The target is a cysteine rich repeat domain protein from Pseudogulbenkiania.

Target sequence: MLRRQMLAMGVMALLSGWPMTGWSAEPLALSCSQSIAPQRCELMRLGQLSCSDLPLEHQRECEQLFTPPLNCFRSRDPRACQALQQAQQACDSQRGEARRVCIRERLPAPDCTRAAAPERCRQRAEAEQACSERYGADYRECVAKAMR

Starting binder sequence: GLREIVERLSRLSKEEKRRIYEEIIAKEPPDSDLAEVARSLLKRLDAGSEASEANWEEFEREQMDEEEKEEFKEEFMEYIDEFQ

All structures and binding outcomes described here come from computational prediction rather than from experiment.

## Round 1

The substitution p.Glu62Pro, in the binder's fourth helix, is predicted to be severely damaging. Glu62 only grazes target Met44, yet the variant cannot be placed confidently on the target. Proline lacks a backbone amide hydrogen and restricts the chain, so it probably distorts this end of the helix. The starting design remains the parent.

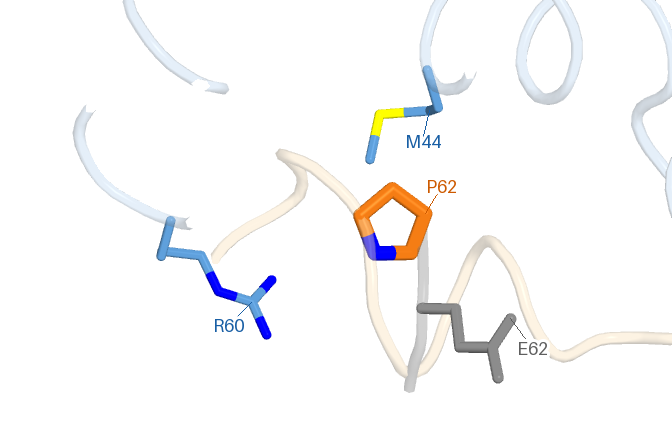
Binder p.Glu62Pro overlaid on the parent pose near target Met44 and Arg60, with the old side chain gray, the new one orange and target residues blue. The close-ups each come from a single predicted structure, whose polar contacts are dashed; the text counts only contacts that most of the models share.

## Round 2

Together, p.Glu36Tyr and p.Asn55Arg score far below the parent. Binder Glu36, in helix 3, lies against target Ala37, Pro38 and Gln39 and hydrogen-bonds to the backbone of Gln39 and Arg40. Binder Asn55, in helix 4, only brushes target Gln34 and Ile36. No reliable pose emerges. Losing a carboxylate suited to backbone amides is a plausible cause, but neither substitution is tested alone.

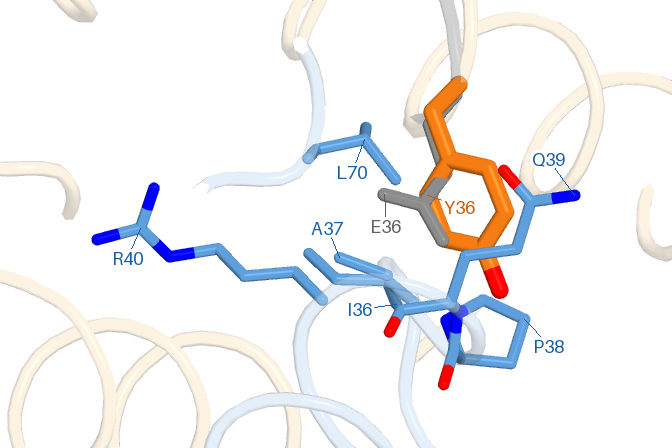
Binder p.Glu36Tyr overlaid on the parent pose beside target Ala37, Pro38, Gln39 and Arg40.

## Round 3

A variant carrying p.Ser40Arg and p.Arg61Lys underperforms badly in silico. In the parent, Ser40 of helix 3 rests on target Ile36 and hydrogen-bonds to its backbone, while Arg61 of helix 4 makes no consistent contact. The variant's binding mode is unresolved. Added positive charge near the loop bearing target Arg40 may be unfavorable, although the two effects cannot be separated.

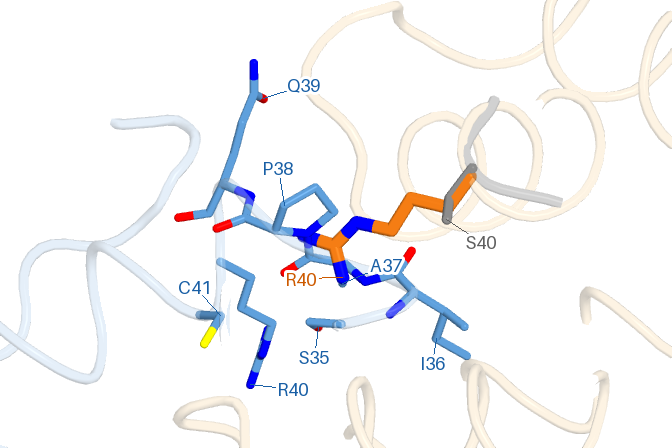
Binder p.Ser40Arg overlaid on the parent pose along target Ser35 to Cys41.

## Round 4

With p.Glu62Ile, the binder scores below the parent. Isoleucine makes only glancing contact with target Met44 and Gln48, and the pose shifts. Binder Gln63 gains packing on target Arg40 but loses its hydrogen bond to target Ser35. Hydrophobicity alone is apparently insufficient here, perhaps because a β-branched side chain has limited reach and suits a helix poorly.

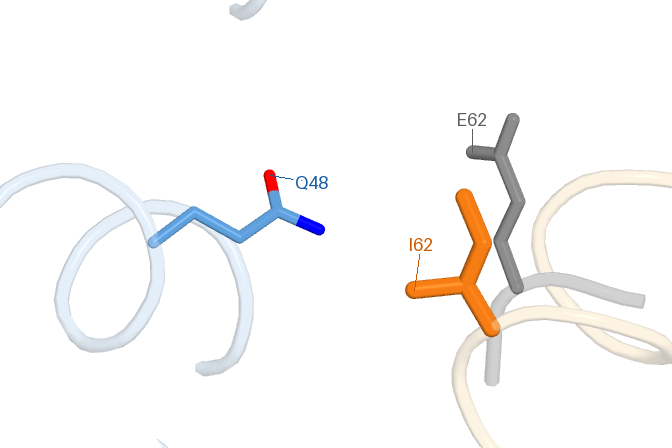
Binder p.Glu62Ile near target Gln48, with the parent overlaid on the new pose.

## Round 5

The substitution p.Glu62Met is predicted to be advantageous. Where glutamate hardly met the target, methionine packs against target Leu28, Arg40, Cys41 and Met44, and its backbone hydrogen-bonds to Arg40. The pose shifts, bringing binder Met64 onto target Met44, while binder Gln63 gives up its hydrogen bonds to target Ser35 and Arg40. A flexible, unbranched, nonpolar chain seems to fit this largely hydrophobic patch as isoleucine does not. This variant becomes the parent.

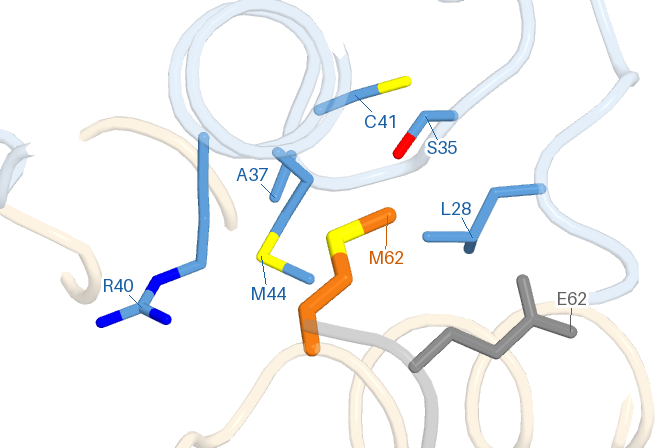
Binder p.Glu62Met among target Leu28, Arg40, Cys41 and Met44, with the previous binder overlaid on the new pose.

## Round 6

In the loop after helix 4, p.Gln63Leu outperforms the parent in silico. Gln63 now has little contact with target Arg40, whereas leucine packs against it, plausibly along the nonpolar part of its side chain. Nearby, the backbone of binder Arg61 gains a hydrogen bond to target Arg60, and binder Met64 gains contact with target Arg60 and Glu63. Leu63 is carried forward.

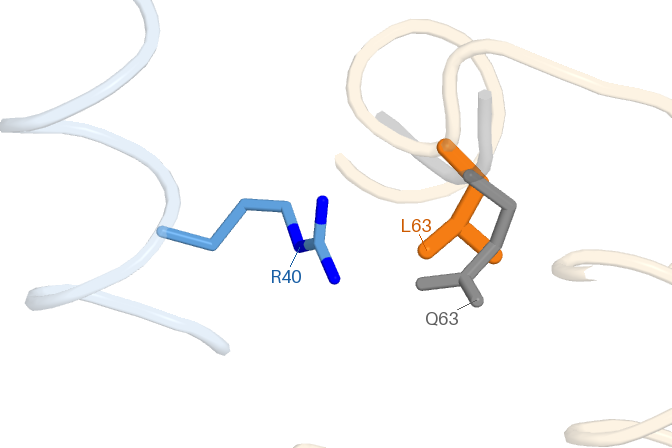
Binder p.Gln63Leu beside target Arg40.

## Round 7

The combination of p.Glu36Asp and p.Met64Phe scores above the parent. The shorter Asp36 no longer packs against target Pro38 but preserves the hydrogen bonds to the backbone of target Gln39 and Arg40. In the loop, Phe64 retains methionine's packing on target Met44, Arg60, Glu63 and Gln64 and extends it to Thr67, though a backbone hydrogen bond to Gln64 is lost.

Elsewhere, binder Arg44 gains contact with target Ile36, and binder Glu75 forms a salt bridge with target Arg74. The broad aromatic ring may cover its patch better, but neither substitution can be credited individually. Both enter the parent.

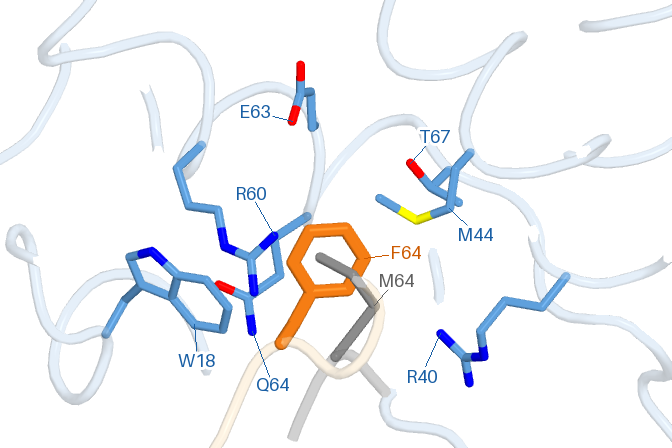
Binder p.Met64Phe with target Met44, Arg60, Glu63, Gln64 and Thr67.

## Round 8

In helix 5, p.Glu68His is predicted to be strongly damaging. Glu68 forms a salt bridge with target Arg40, while histidine holds no stable contact. The pose shifts, and the bridge from binder Glu75 to target Arg74 also disappears. A mostly neutral imidazole cannot supply the same negative charge, which probably contributes in this sequence background.

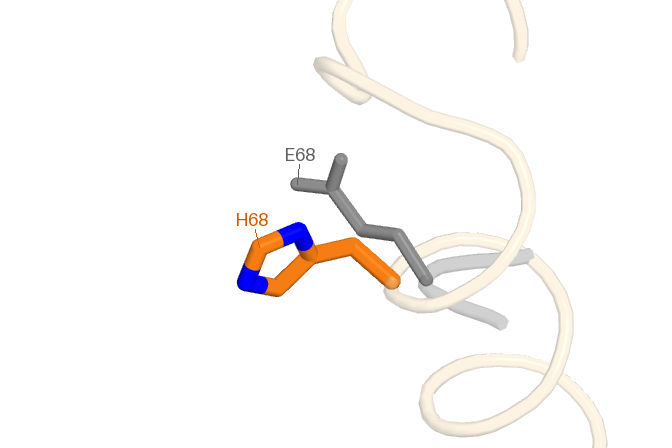
Binder p.Glu68His, with the parent overlaid on the new pose and no target residue close enough to be drawn.

## Round 9

The p.Val37Gly variant underperforms the parent in silico. Val37, in helix 3, packs against target Ile36, which glycine scarcely reaches, and binder Arg44 also loses contact with Ile36. New contacts from binder Ser40 to target Ser35 and Pro38, and from binder Ala51 to Ile36, do not compensate. Glycine may be costly because it both removes the side chain and loosens the helix.

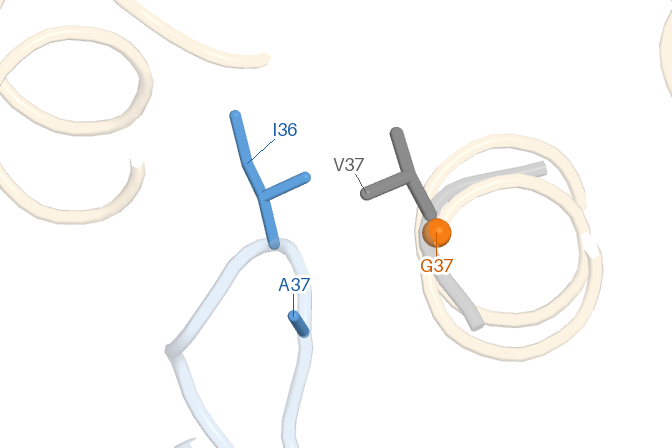
Binder p.Val37Gly beside target Ile36 and Ala37.

## Round 10

Introducing p.Met62Gln with p.Phe64Glu leaves the binder scoring far below the parent. Gln62 keeps the backbone hydrogen bond to target Arg40 and contact with Met44, but no longer packs on Arg40 or Cys41. Glu64 merely skims target Gln64, abandoning the patch that phenylalanine covered. The bond from binder Arg61 to target Arg60 is also lost. The result is consistent with a preference for nonpolar side chains here, without showing which position matters more.

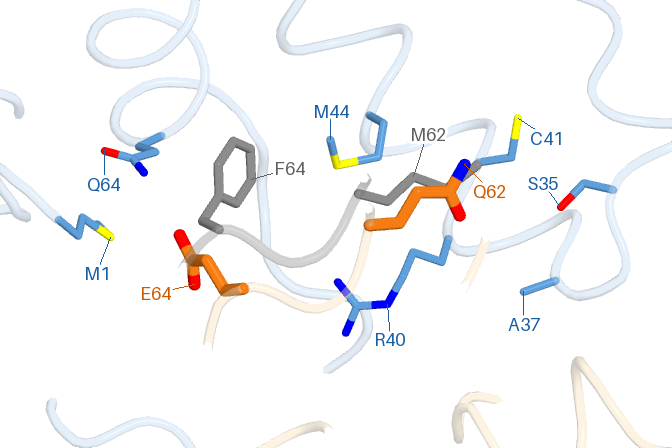
Binder p.Met62Gln and p.Phe64Glu near target Arg40, Cys41, Met44 and Gln64.

## Round 11

The pair p.Ser40Phe and p.Glu60Lys is predicted to be tolerated, scoring about level with the parent. Phe40 trades serine's hydrogen bond to the backbone of target Ile36 for packing across Ser35 and Ile36. Lys60, in helix 4, replaces a residue with no steady contact and just grazes target Arg60. Hydrogen bonds to target Gln39 appear, while others to Gln34, Arg40 and Asn71 vanish. Binder position 40 can evidently accommodate bulk, but the parent is retained.

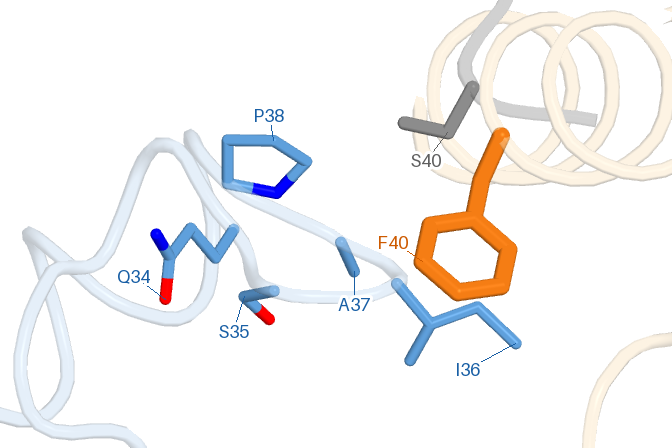
Binder p.Ser40Phe beside target Ser35, Ile36 and Pro38.

## Round 12

Combining p.Ser32Ile with p.Val37Ala is about neutral in silico. Loop position 32 stays at the margin of target Leu70 and Asn71 with either residue. Ala37 loses most of valine's contact with target Ile36, and binder Ser40 gains contacts with target Ser35 and Pro38, much as with Gly37. Alanine's stronger helix preference could explain the milder outcome, though a contribution from Ile32 is not excluded. Neither substitution is kept.

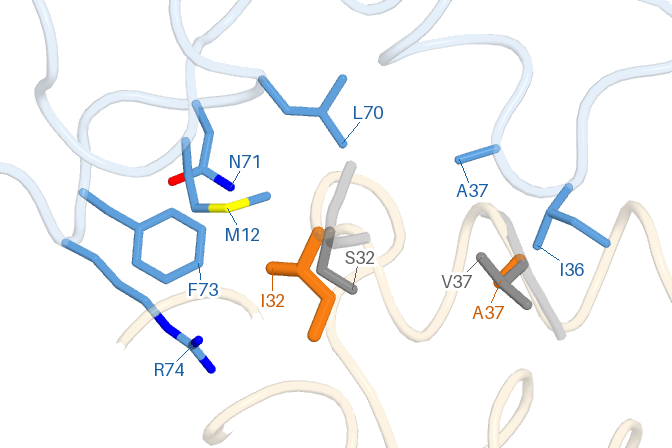
Binder p.Ser32Ile and p.Val37Ala near target Ile36, Leu70 and Asn71.

## Round 13

Together, p.Pro30Asp and p.Glu68His are predicted to be tolerated, with no clear gain or loss. Loop residue Asp30, like proline, sits at the edge of target Gln39. His68 again forfeits the salt bridge, keeping only slight contact with target Arg40. Because p.Glu68His alone is strongly damaging, Asp30 appears to compensate, but the contacts do not show how. The parent is unchanged.

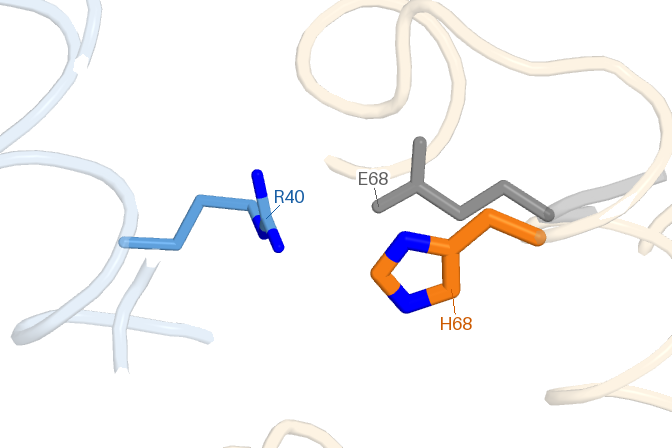
Binder p.Glu68His near target Arg40, with the parent overlaid on the new pose.

## Round 14

The p.Arg61His variant scores about the same as the parent. Both residues hydrogen-bond to target Arg60 through the binder's backbone, which probably explains why the side chain can be exchanged. Binder Arg44 slips off target Ile36 without evident cost. Arg61 is retained.

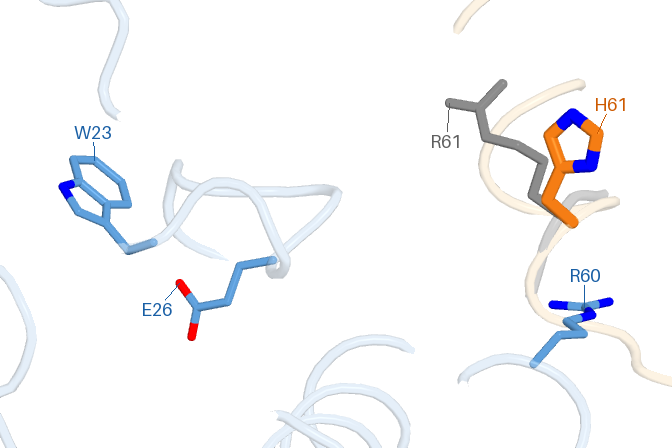
Binder p.Arg61His near target Trp23, Glu26 and Arg60.

## Round 15

The substitution p.Leu63Arg is predicted to be damaging. In the parent, Leu63 packs on target Arg40 and makes a backbone hydrogen bond to target Arg60. Arginine loses both and only brushes Arg60, while binder Ser40 moves its hydrogen bond from target Ile36 to Ser35. A positive side chain is probably ill suited to a site flanked by target arginines.

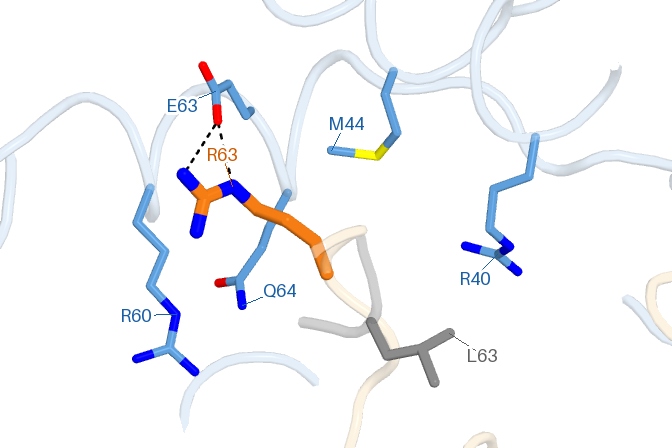
Binder p.Leu63Arg near target Arg40, Met44 and Arg60.

## Round 16

In helix 5, p.Lys69Arg performs on a par with the parent in silico. Lys69 has no persistent target contact, and arginine brings its like charge near target Arg60. Any repulsion seems minor, possibly because the position is peripheral and already positive. The substitution is not adopted.

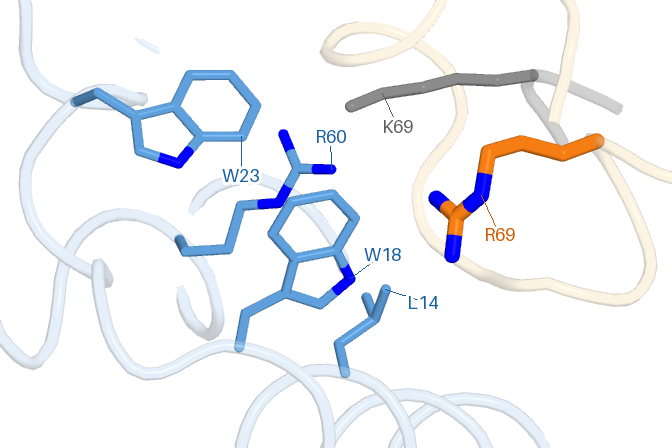
Binder p.Lys69Arg near target Trp18, Trp23 and Arg60.

## Round 17

With p.Glu68Lys, the binder scores far below the parent. The substitution reverses the charge of a residue that forms a salt bridge with target Arg40, and no dependable pose is obtained. Replacing attraction with repulsion is the likely explanation.

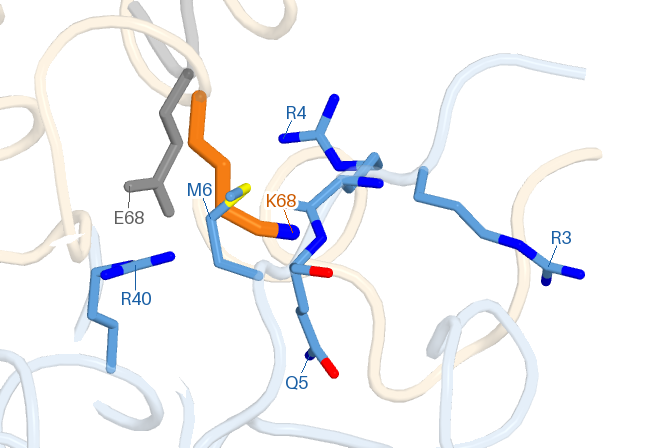
Binder p.Glu68Lys overlaid on the parent pose near target Arg40.

## Round 18

The p.Asp33Ala variant underperforms markedly in silico. Asp33, at the start of helix 3, packs against target Arg40 and forms a salt bridge with it, whereas alanine only grazes target Leu70. Binder Leu63 leaves Arg40 for Leu70, and backbone hydrogen bonds with target Ile36 and Asn71 are lost. A new bridge from binder Glu67 to target Arg76 does not offset this. Asp33 appears to help hold the interface in register.

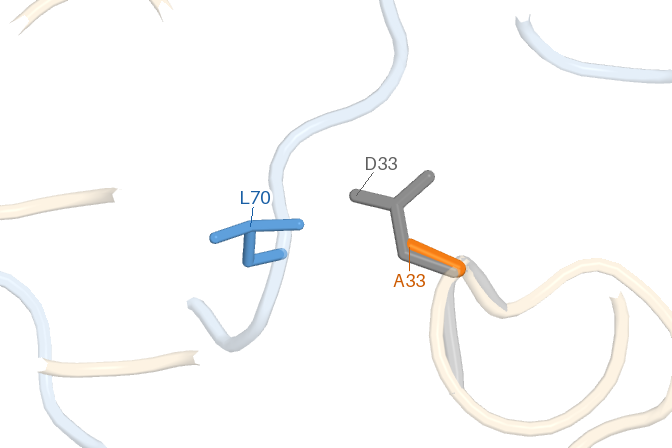
Binder p.Asp33Ala near target Leu70, with the parent overlaid on the new pose.

## Final design and predicted preferences

The best design is the parent established in round 7, carrying p.Glu36Asp, p.Glu62Met, p.Gln63Leu and p.Met64Phe. It scores far above the starting binder in silico, and its interface is predicted with confidence.

Final binder sequence: GLREIVERLSRLSKEEKRRIYEEIIAKEPPDSDLADVARSLLKRLDAGSEASEANWEEFERMLFDEEEKEEFKEEFMEYIDEFQ

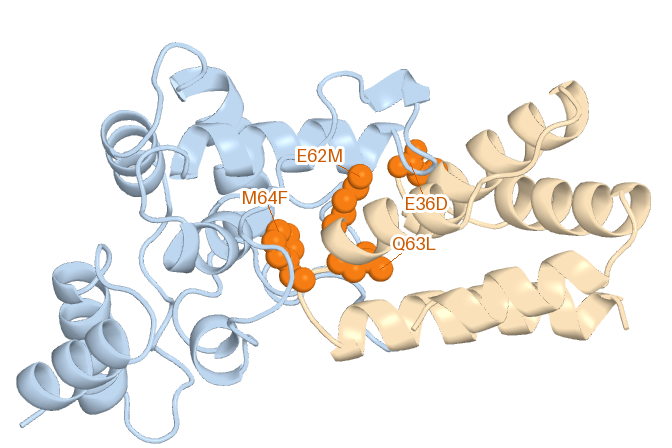
The final complex, with the target pale blue, the binder pale orange and side chains that differ from the start shown as orange spheres.

The predictions favor a binder that surrounds target Arg40 with acidic and nonpolar groups. Binder Asp33 and Glu68 supply salt bridges, an acidic residue at position 36 hydrogen-bonds to the backbone of target Gln39 and Arg40, and Met62 and Leu63 pack against Arg40. Met62 also reaches target Cys41 and Met44, while Phe64 covers the surface from Met44 to Thr67.

A further patch centers on target Ile36, contacted by binder Val37, Ser40, Arg44, Asn55, Trp56 and Phe59. Binder Asp31, Arg39 and Glu75 add polar contacts with target Asn71, Gln39 and Arg74, respectively. Binder positions 61 and 69 accept the replacements tried, and positions 37 and 40 show some latitude in paired substitutions.

The predictions disfavor proline or isoleucine at binder position 62, polar residues at 62 and 64 together, glycine at 37, and positive charge at 63 or 68. They also favor keeping the carboxylates at 33 and 68, with loss of the latter tolerated only alongside Asp30.